Variants of a minibinder against a HicA family toxin

Target, a bacterial addiction module toxin of the HicA family: MIEPLRNVPVRKLIRALERDGFLYRRLKGSQRVYRHPDGRRVVIHYHHGGDTLPAGTLRQILSATNWNEDDLRRLGLIE

Starting design, a 66-residue minibinder: MSKETIKKAAQVIVEAGIASPESAYKTVSEFAEENPDATEEELINFIKDQVKEDPEALRNFFKKMQ

Computed backbone of the complex, before any changes:
Amino acid sequence: MIEPLRNVPVRKLIRALERDGFLYRRLKGSQRVYRHPDGRRVVIHYHHGGDTLPAGTLRQILSATNWNEDDLRRLGLIE
Amino acid sequence: MSKETIKKAAQVIVEAGIASPESAYKTVSEFAEENPDATEEELINFIKDQVKEDPEALRNFFKKMQ
Repeated sequence: MIEPLRNVPVRKLIRALERDGFLYRRLKGSQRVYRHPDGRRVVIHYHHGGDTLPAGTLRQILSATNWNEDDLRRLGLIE
Repeated sequence: MSKETIKKAAQVIVEAGIASPESAYKTVSEFAEENPDATEEELINFIKDQVKEDPEALRNFFKKMQ
């Protein structure tokens, strides 16, 4: 389920994480660590909020979040 | 990062009505551990900015903590 996400800017992905209850941003550096209270942890590397992410990175994020297609629609990432 | 600073930053969250003192303190303490190079001023300002600019992200996080 990564093809619809290839053109999504990383800032939109970050907003989706926050909507789903993830929080926490490192103050310095390009690496961002987001944590959910249930123990899930997502790490995102980017330089600009308008960047898109490679397919391998998108797969890692989907695995880390356990988002399915219904979650992606609910969070506004796909139609 | 001193306990005093962690409490001060956590109180910002508590005074905004977003979380209990215990939950806020735990969360800020964990954030400080993830950012060992952050100054005390940077930590407090970051929490204040989060409460001011995007309180809903904080509410979502603490809502899921329960």

The site on the target comprises helix residues I14, E18, R19 and D20, a loop running from G21 to K28, strand residues R35 and H36, and loop residue P37. All structures and binding effects described here are computed, not measured. Each round makes a mutation in the reference, the best binder so far. The first reference is the starting design, which cannot be placed on the target with confidence.

1. A38M puts a long, flexible side chain in a binder loop, where the alanine has no reliably assigned contacts. Its predicted binding outlook is likely negative. The variant has no dependable pose either, so contacts cannot explain the result, and A38 stays.

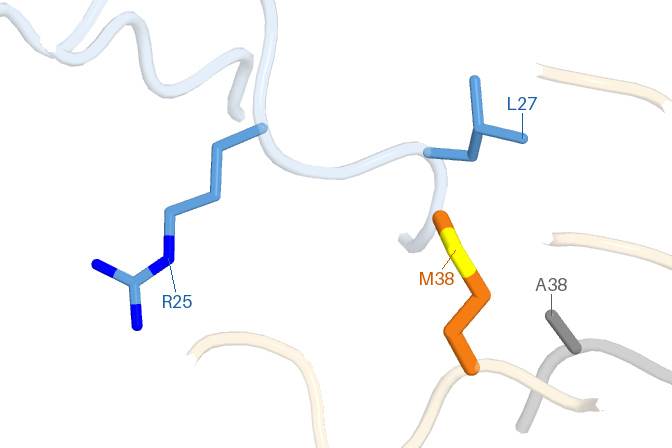
A38M is shown near target R25 and L27, with the old side chain in gray, the new one in orange and target residues in blue. Only one of the repeated predictions is pictured each time, with dashes for its possible hydrogen bonds; the description keeps to bonds found in a majority of the models.

2. M65W exchanges a methionine in binder helix 4, whose partners are uncertain, for a bulky aromatic residue. Against the reference, it is expected to lose on binding. The placement of the binder remains unresolved, leaving the cause open, and the mutation is dropped.

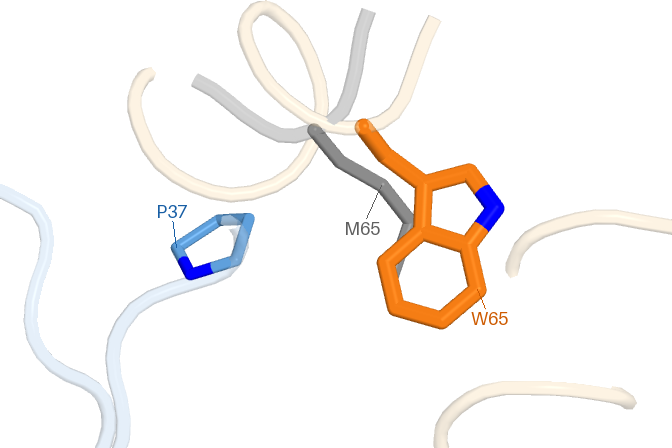
M65W is shown with target P37.

3. D54W replaces an acidic loop residue, also without established contacts, with tryptophan. Relative to the reference, the variant is predicted to bind worse. No trustworthy interface emerges to suggest why, and D54 is retained.

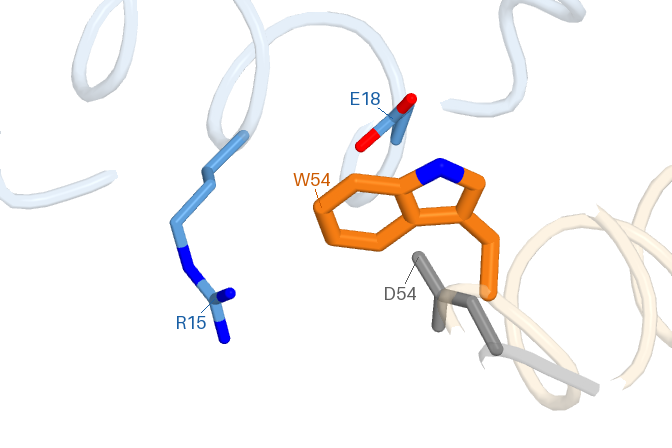
D54W is shown with target R15 and E18.

4. E34T shortens a side chain in binder helix 2 and removes its negative charge; what the glutamate touches is unclear. The computed outlook for binding is likely negative. The variant's position on the target is also in doubt, and the reference is unchanged.

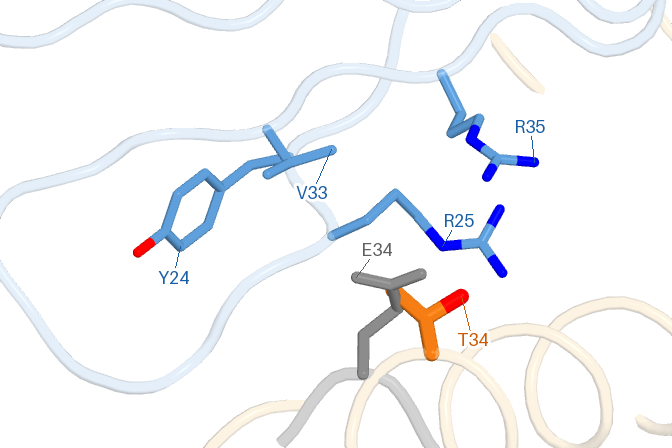
E34T is shown with target Y24, R25, V33 and R35.

5. F61W enlarges an aromatic side chain in binder helix 4 that has no defined partners. It likely loses to the reference on predicted binding. Without a reliable pose, the loss cannot be traced to any contact, and the tryptophan is not kept.

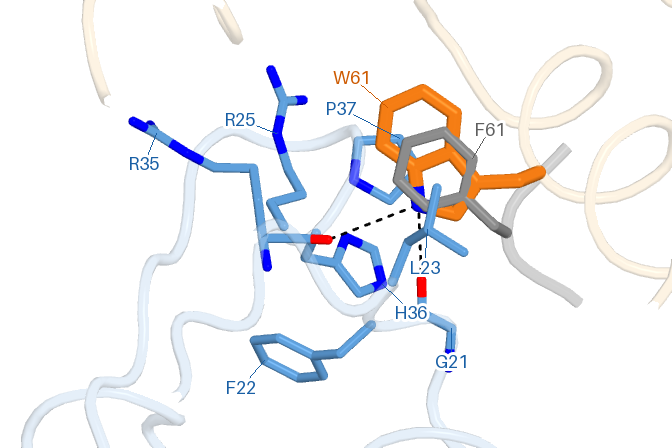
F61W is shown among target residues including L23, R25, H36 and P37.

6. F61Y adds a hydroxyl to the same phenylalanine. This variant is predicted to bind better than the reference. The binder now takes a well-defined pose, with Y61 resting against target L23, H36 and P37 and hydrogen bonding to target R25. Tyrosine plausibly suits this spot because it combines a ring for packing with an oxygen that can accept a hydrogen bond from arginine, which the phenylalanine and tryptophan side chains lack. F61Y is carried forward.

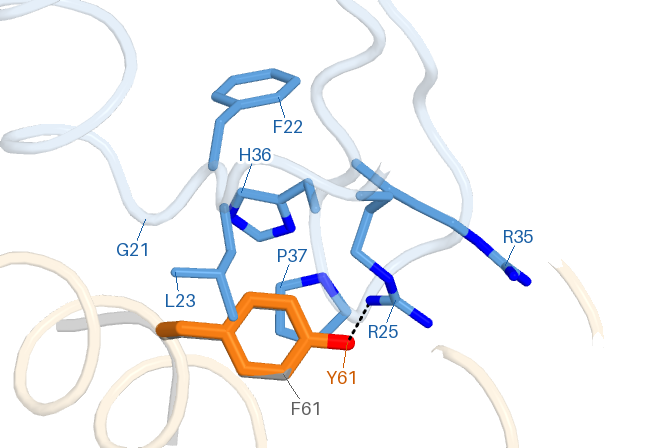
F61Y is shown among target residues including L23, R25, H36 and P37.

7. E34W alters the helix 2 glutamate, which in the new reference lies against target R25 and forms salt bridges with target R25 and R35. The modelled binding outlook is strongly negative. The complex can no longer be placed with confidence. Losing the charge pairing with the arginines is a likely cause, consistent with the earlier result for threonine, and the bulk of tryptophan may add to it. E34 stays.

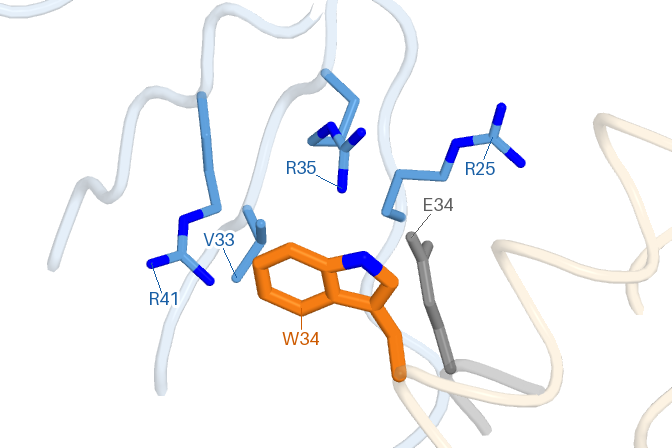
E34W is shown with target R25, V33, R35 and R41.

8. E42Y replaces a glutamate in binder helix 3 that forms a salt bridge with target K28. Against the reference, it is expected to lose on binding by a wide margin. The pose again becomes uncertain. A neutral tyrosine cannot supply that salt bridge, which may help to position the binder along the target loop. E42 is retained.

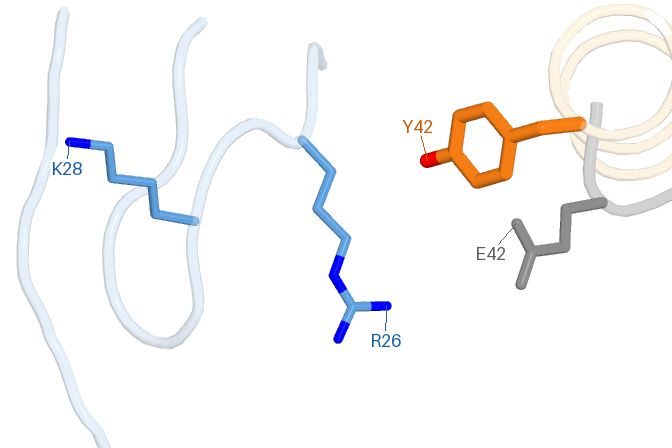
E42Y is shown with target R26 and K28.

9. F31I substitutes a smaller, branched side chain for a helix 2 phenylalanine that contacts target R25. Relative to the reference, the variant is predicted to bind far better. I31 still touches target R25, and binder Q50 gains a hydrogen bond to the backbone of target Y24. The smaller residue may let the binder settle more comfortably against the loop, although the contacts only partly explain so large a gain. The reference becomes F31I+F61Y.

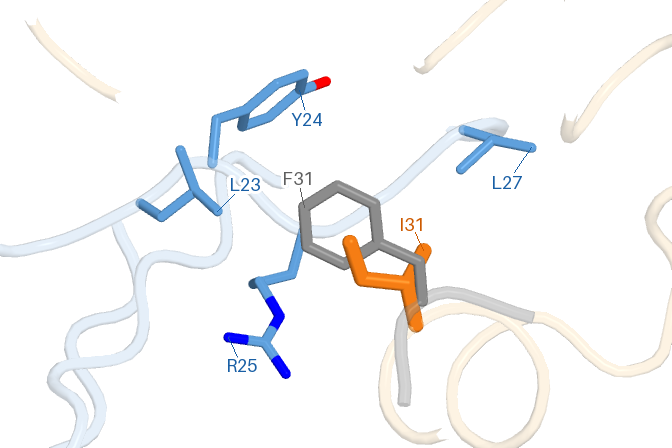
F31I is shown with target L23, Y24, R25 and L27.

10. M65F places a rigid ring where the helix 4 methionine rests on target P37. Its computed outlook for binding is very negative. F65 also touches target P37, and binder K64 gains contact with target G21, so the contacts do not account for the drop. Since tryptophan also fares poorly here, the position may prefer a flexible side chain to an aromatic one. M65 stays.

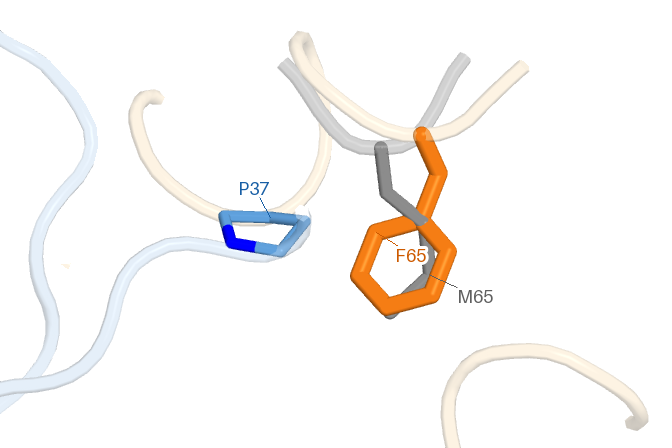
M65F is shown with target P37.

11. F46E introduces a charge in binder helix 3, where the phenylalanine lies against target Y24 and L27. The mutation likely loses to the reference on modelled binding. E46 keeps the contact with target L27 but loses target Y24, while binder I31 now reaches target L27 too. A carboxylate is presumably a poor substitute for a ring on this largely nonpolar patch, and F46 is kept.

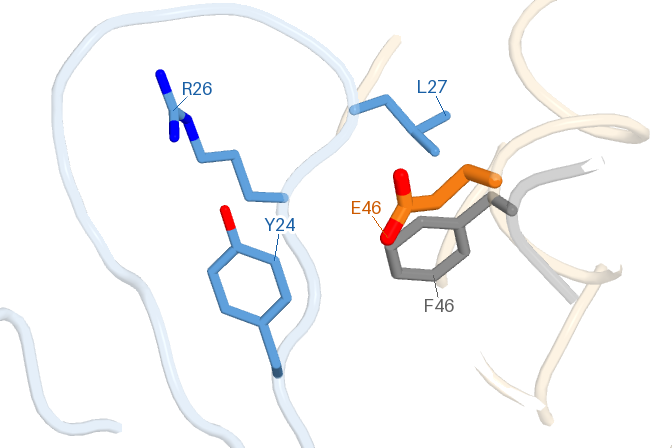
F46E is shown with target Y24, R26 and L27.

12. D54K reverses the charge of a loop aspartate that sits close to the similarly charged target E18. The variant is expected to bind better than the reference. K54 lies against target E18 and forms a salt bridge with it, while binder Q50 loses its hydrogen bond to target Y24. Turning repulsion into attraction appears to outweigh that loss; the tryptophan tried earlier offers no such charge pairing. D54K joins the reference.

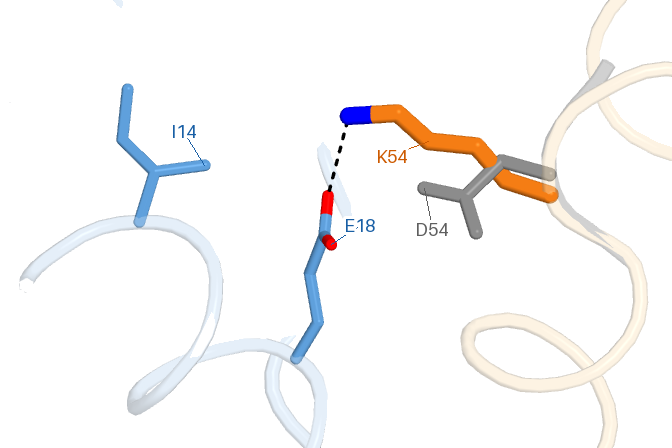
D54K is shown with target I14 and E18.

13. A57N puts a larger, polar residue in place of a helix 4 alanine that touches target E18. The predicted binding outlook is likely negative. N57 keeps that contact and adds a hydrogen bond to the backbone of target F22, and binder K64 gains a salt bridge with target D20. These additions do not explain the decline, which may reflect the cost of burying an amide or asparagine's weaker preference for helices. A57 stays.

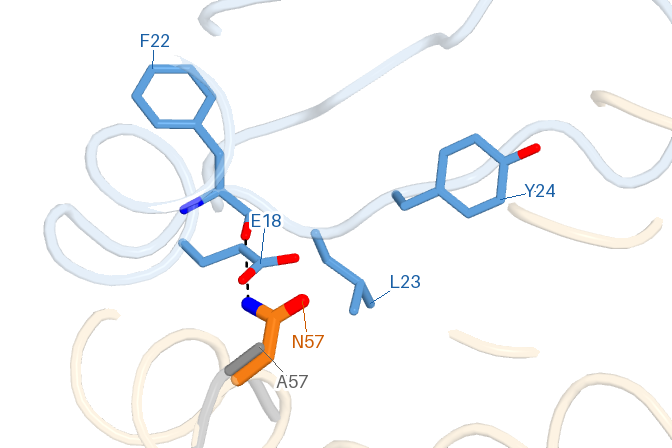
A57N is shown with target E18, F22, L23 and Y24.

14. K54A trims the loop lysine that pairs with target E18 to a methyl group. Against the reference, it is expected to lose on binding. A54 makes no persistent contact with the target, and binder E34 loses its packing against target R25. This suggests that the lysine contributes an attraction of its own, beyond the removal of an acidic side chain. K54 is retained.

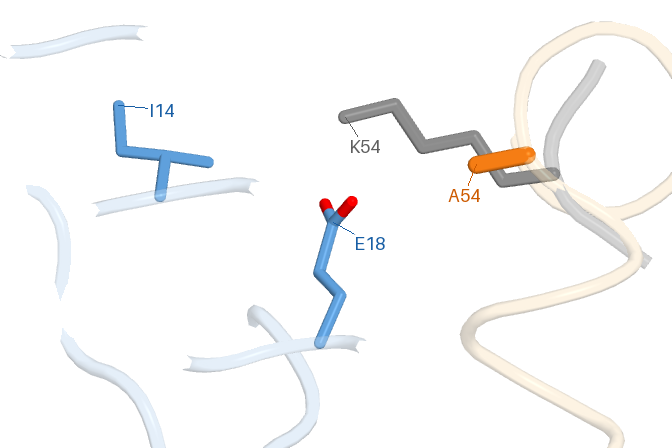
K54A is shown with target I14 and E18.

15. N60I replaces a helix 4 asparagine that hydrogen bonds to the backbone of target E18 and touches target R19. Relative to the reference, the variant is predicted to bind about the same. I60 keeps the contact with target R19 but lacks the hydrogen bond, and binder K64 trades target P37 for target D20 and G21. The gains and losses may roughly cancel, and the reference keeps N60.

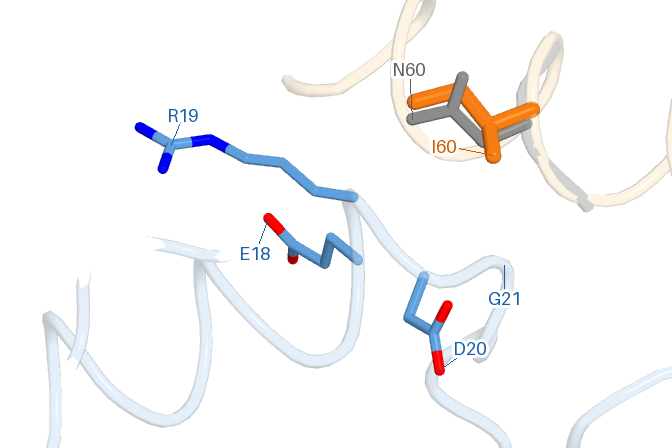
N60I is shown with target E18, R19, D20 and G21.

16. K54E reverses the charge of the lysine that is salt-bridged to target E18. Its computed outlook for binding is likely negative. E54 brings a negative charge close to target E18, as the original aspartate does, and repulsion in place of the salt bridge is the probable cause. The mutation is dropped.

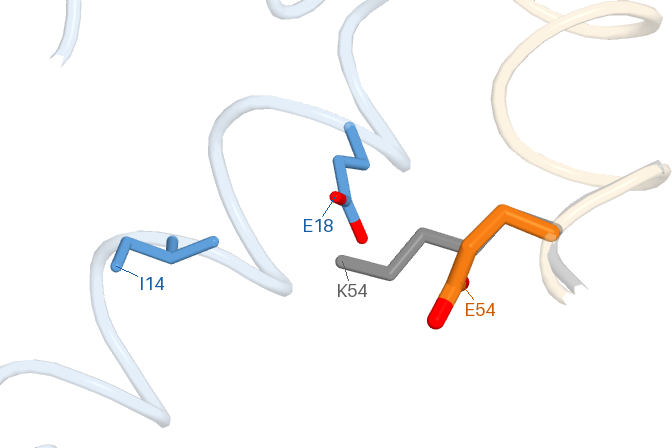
K54E is shown with target I14 and E18.

17. N35Y changes a binder loop asparagine that hydrogen bonds to the backbone of target R25 and L27 and lies against target R26 and L27. It likely loses to the reference on predicted binding. Y35 spreads along target R25 to K28, and binder F46 gains contact with target R25 and R26, but the hydrogen bond to target L27 disappears. So do the bond from the binder's D37 backbone to target K28 and the packing of binder E34 and N60 against target R25 and R19, respectively. The large ring seems to disturb a close polar fit, and N35 stays.

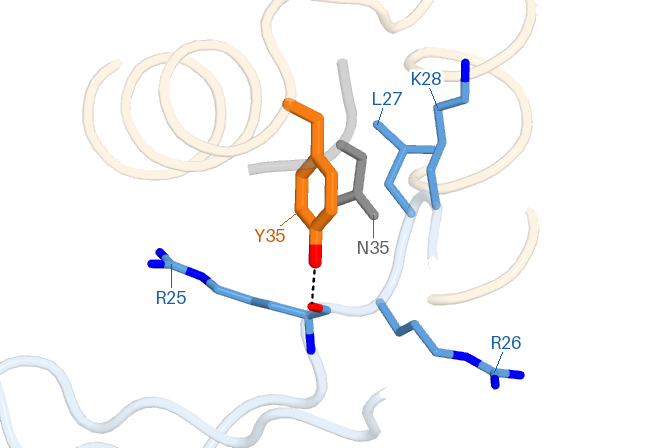
N35Y is shown with target R25, R26, L27 and K28.

The best design of the series carries F31I+D54K+F61Y. It has a confidently modelled interface and is predicted to bind far better than the starting design.

Final sequence: MSKETIKKAAQVIVEAGIASPESAYKTVSEIAEENPDATEEELINFIKDQVKEKPEALRNYFKKMQ

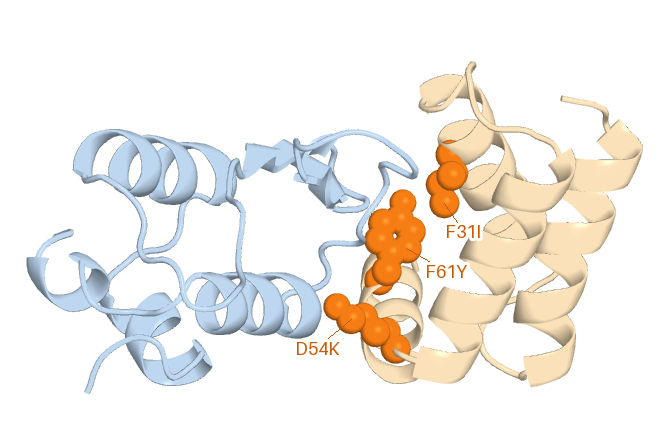
The final complex is shown with the target in pale blue, the binder in pale orange and the side chains of F31I+D54K+F61Y as orange spheres.

The predictions favor a binder that matches the local charges of this site. Acidic E34 pairs with target R25 and R35, acidic E42 with target K28, and basic K54 with target E18. Between these charged groups, they favor Y61 against target L23, H36 and P37, with its hydrogen bond to target R25, along with a compact I31 beside target R25, a nonpolar F46 on target Y24 and L27, and a flexible M65 on target P37. A small amide at binder position 35 suits the exposed backbone of the target loop, and alanine suits position 57. Position 60 accepts either asparagine or isoleucine. Binder E30, D37, L58 and K64 also contact the target, but their preferences are untested.

The predictions disfavor removing the negative charge at binder positions 34 and 42, placing an acid at 46 or 54, and trimming away K54. They also argue against the aromatic residues tried at 31, 35, 54 and 65, and against tryptophan at 61. Added contacts alone are a poor guide, since A57N and N35Y both create new ones while weakening predicted binding.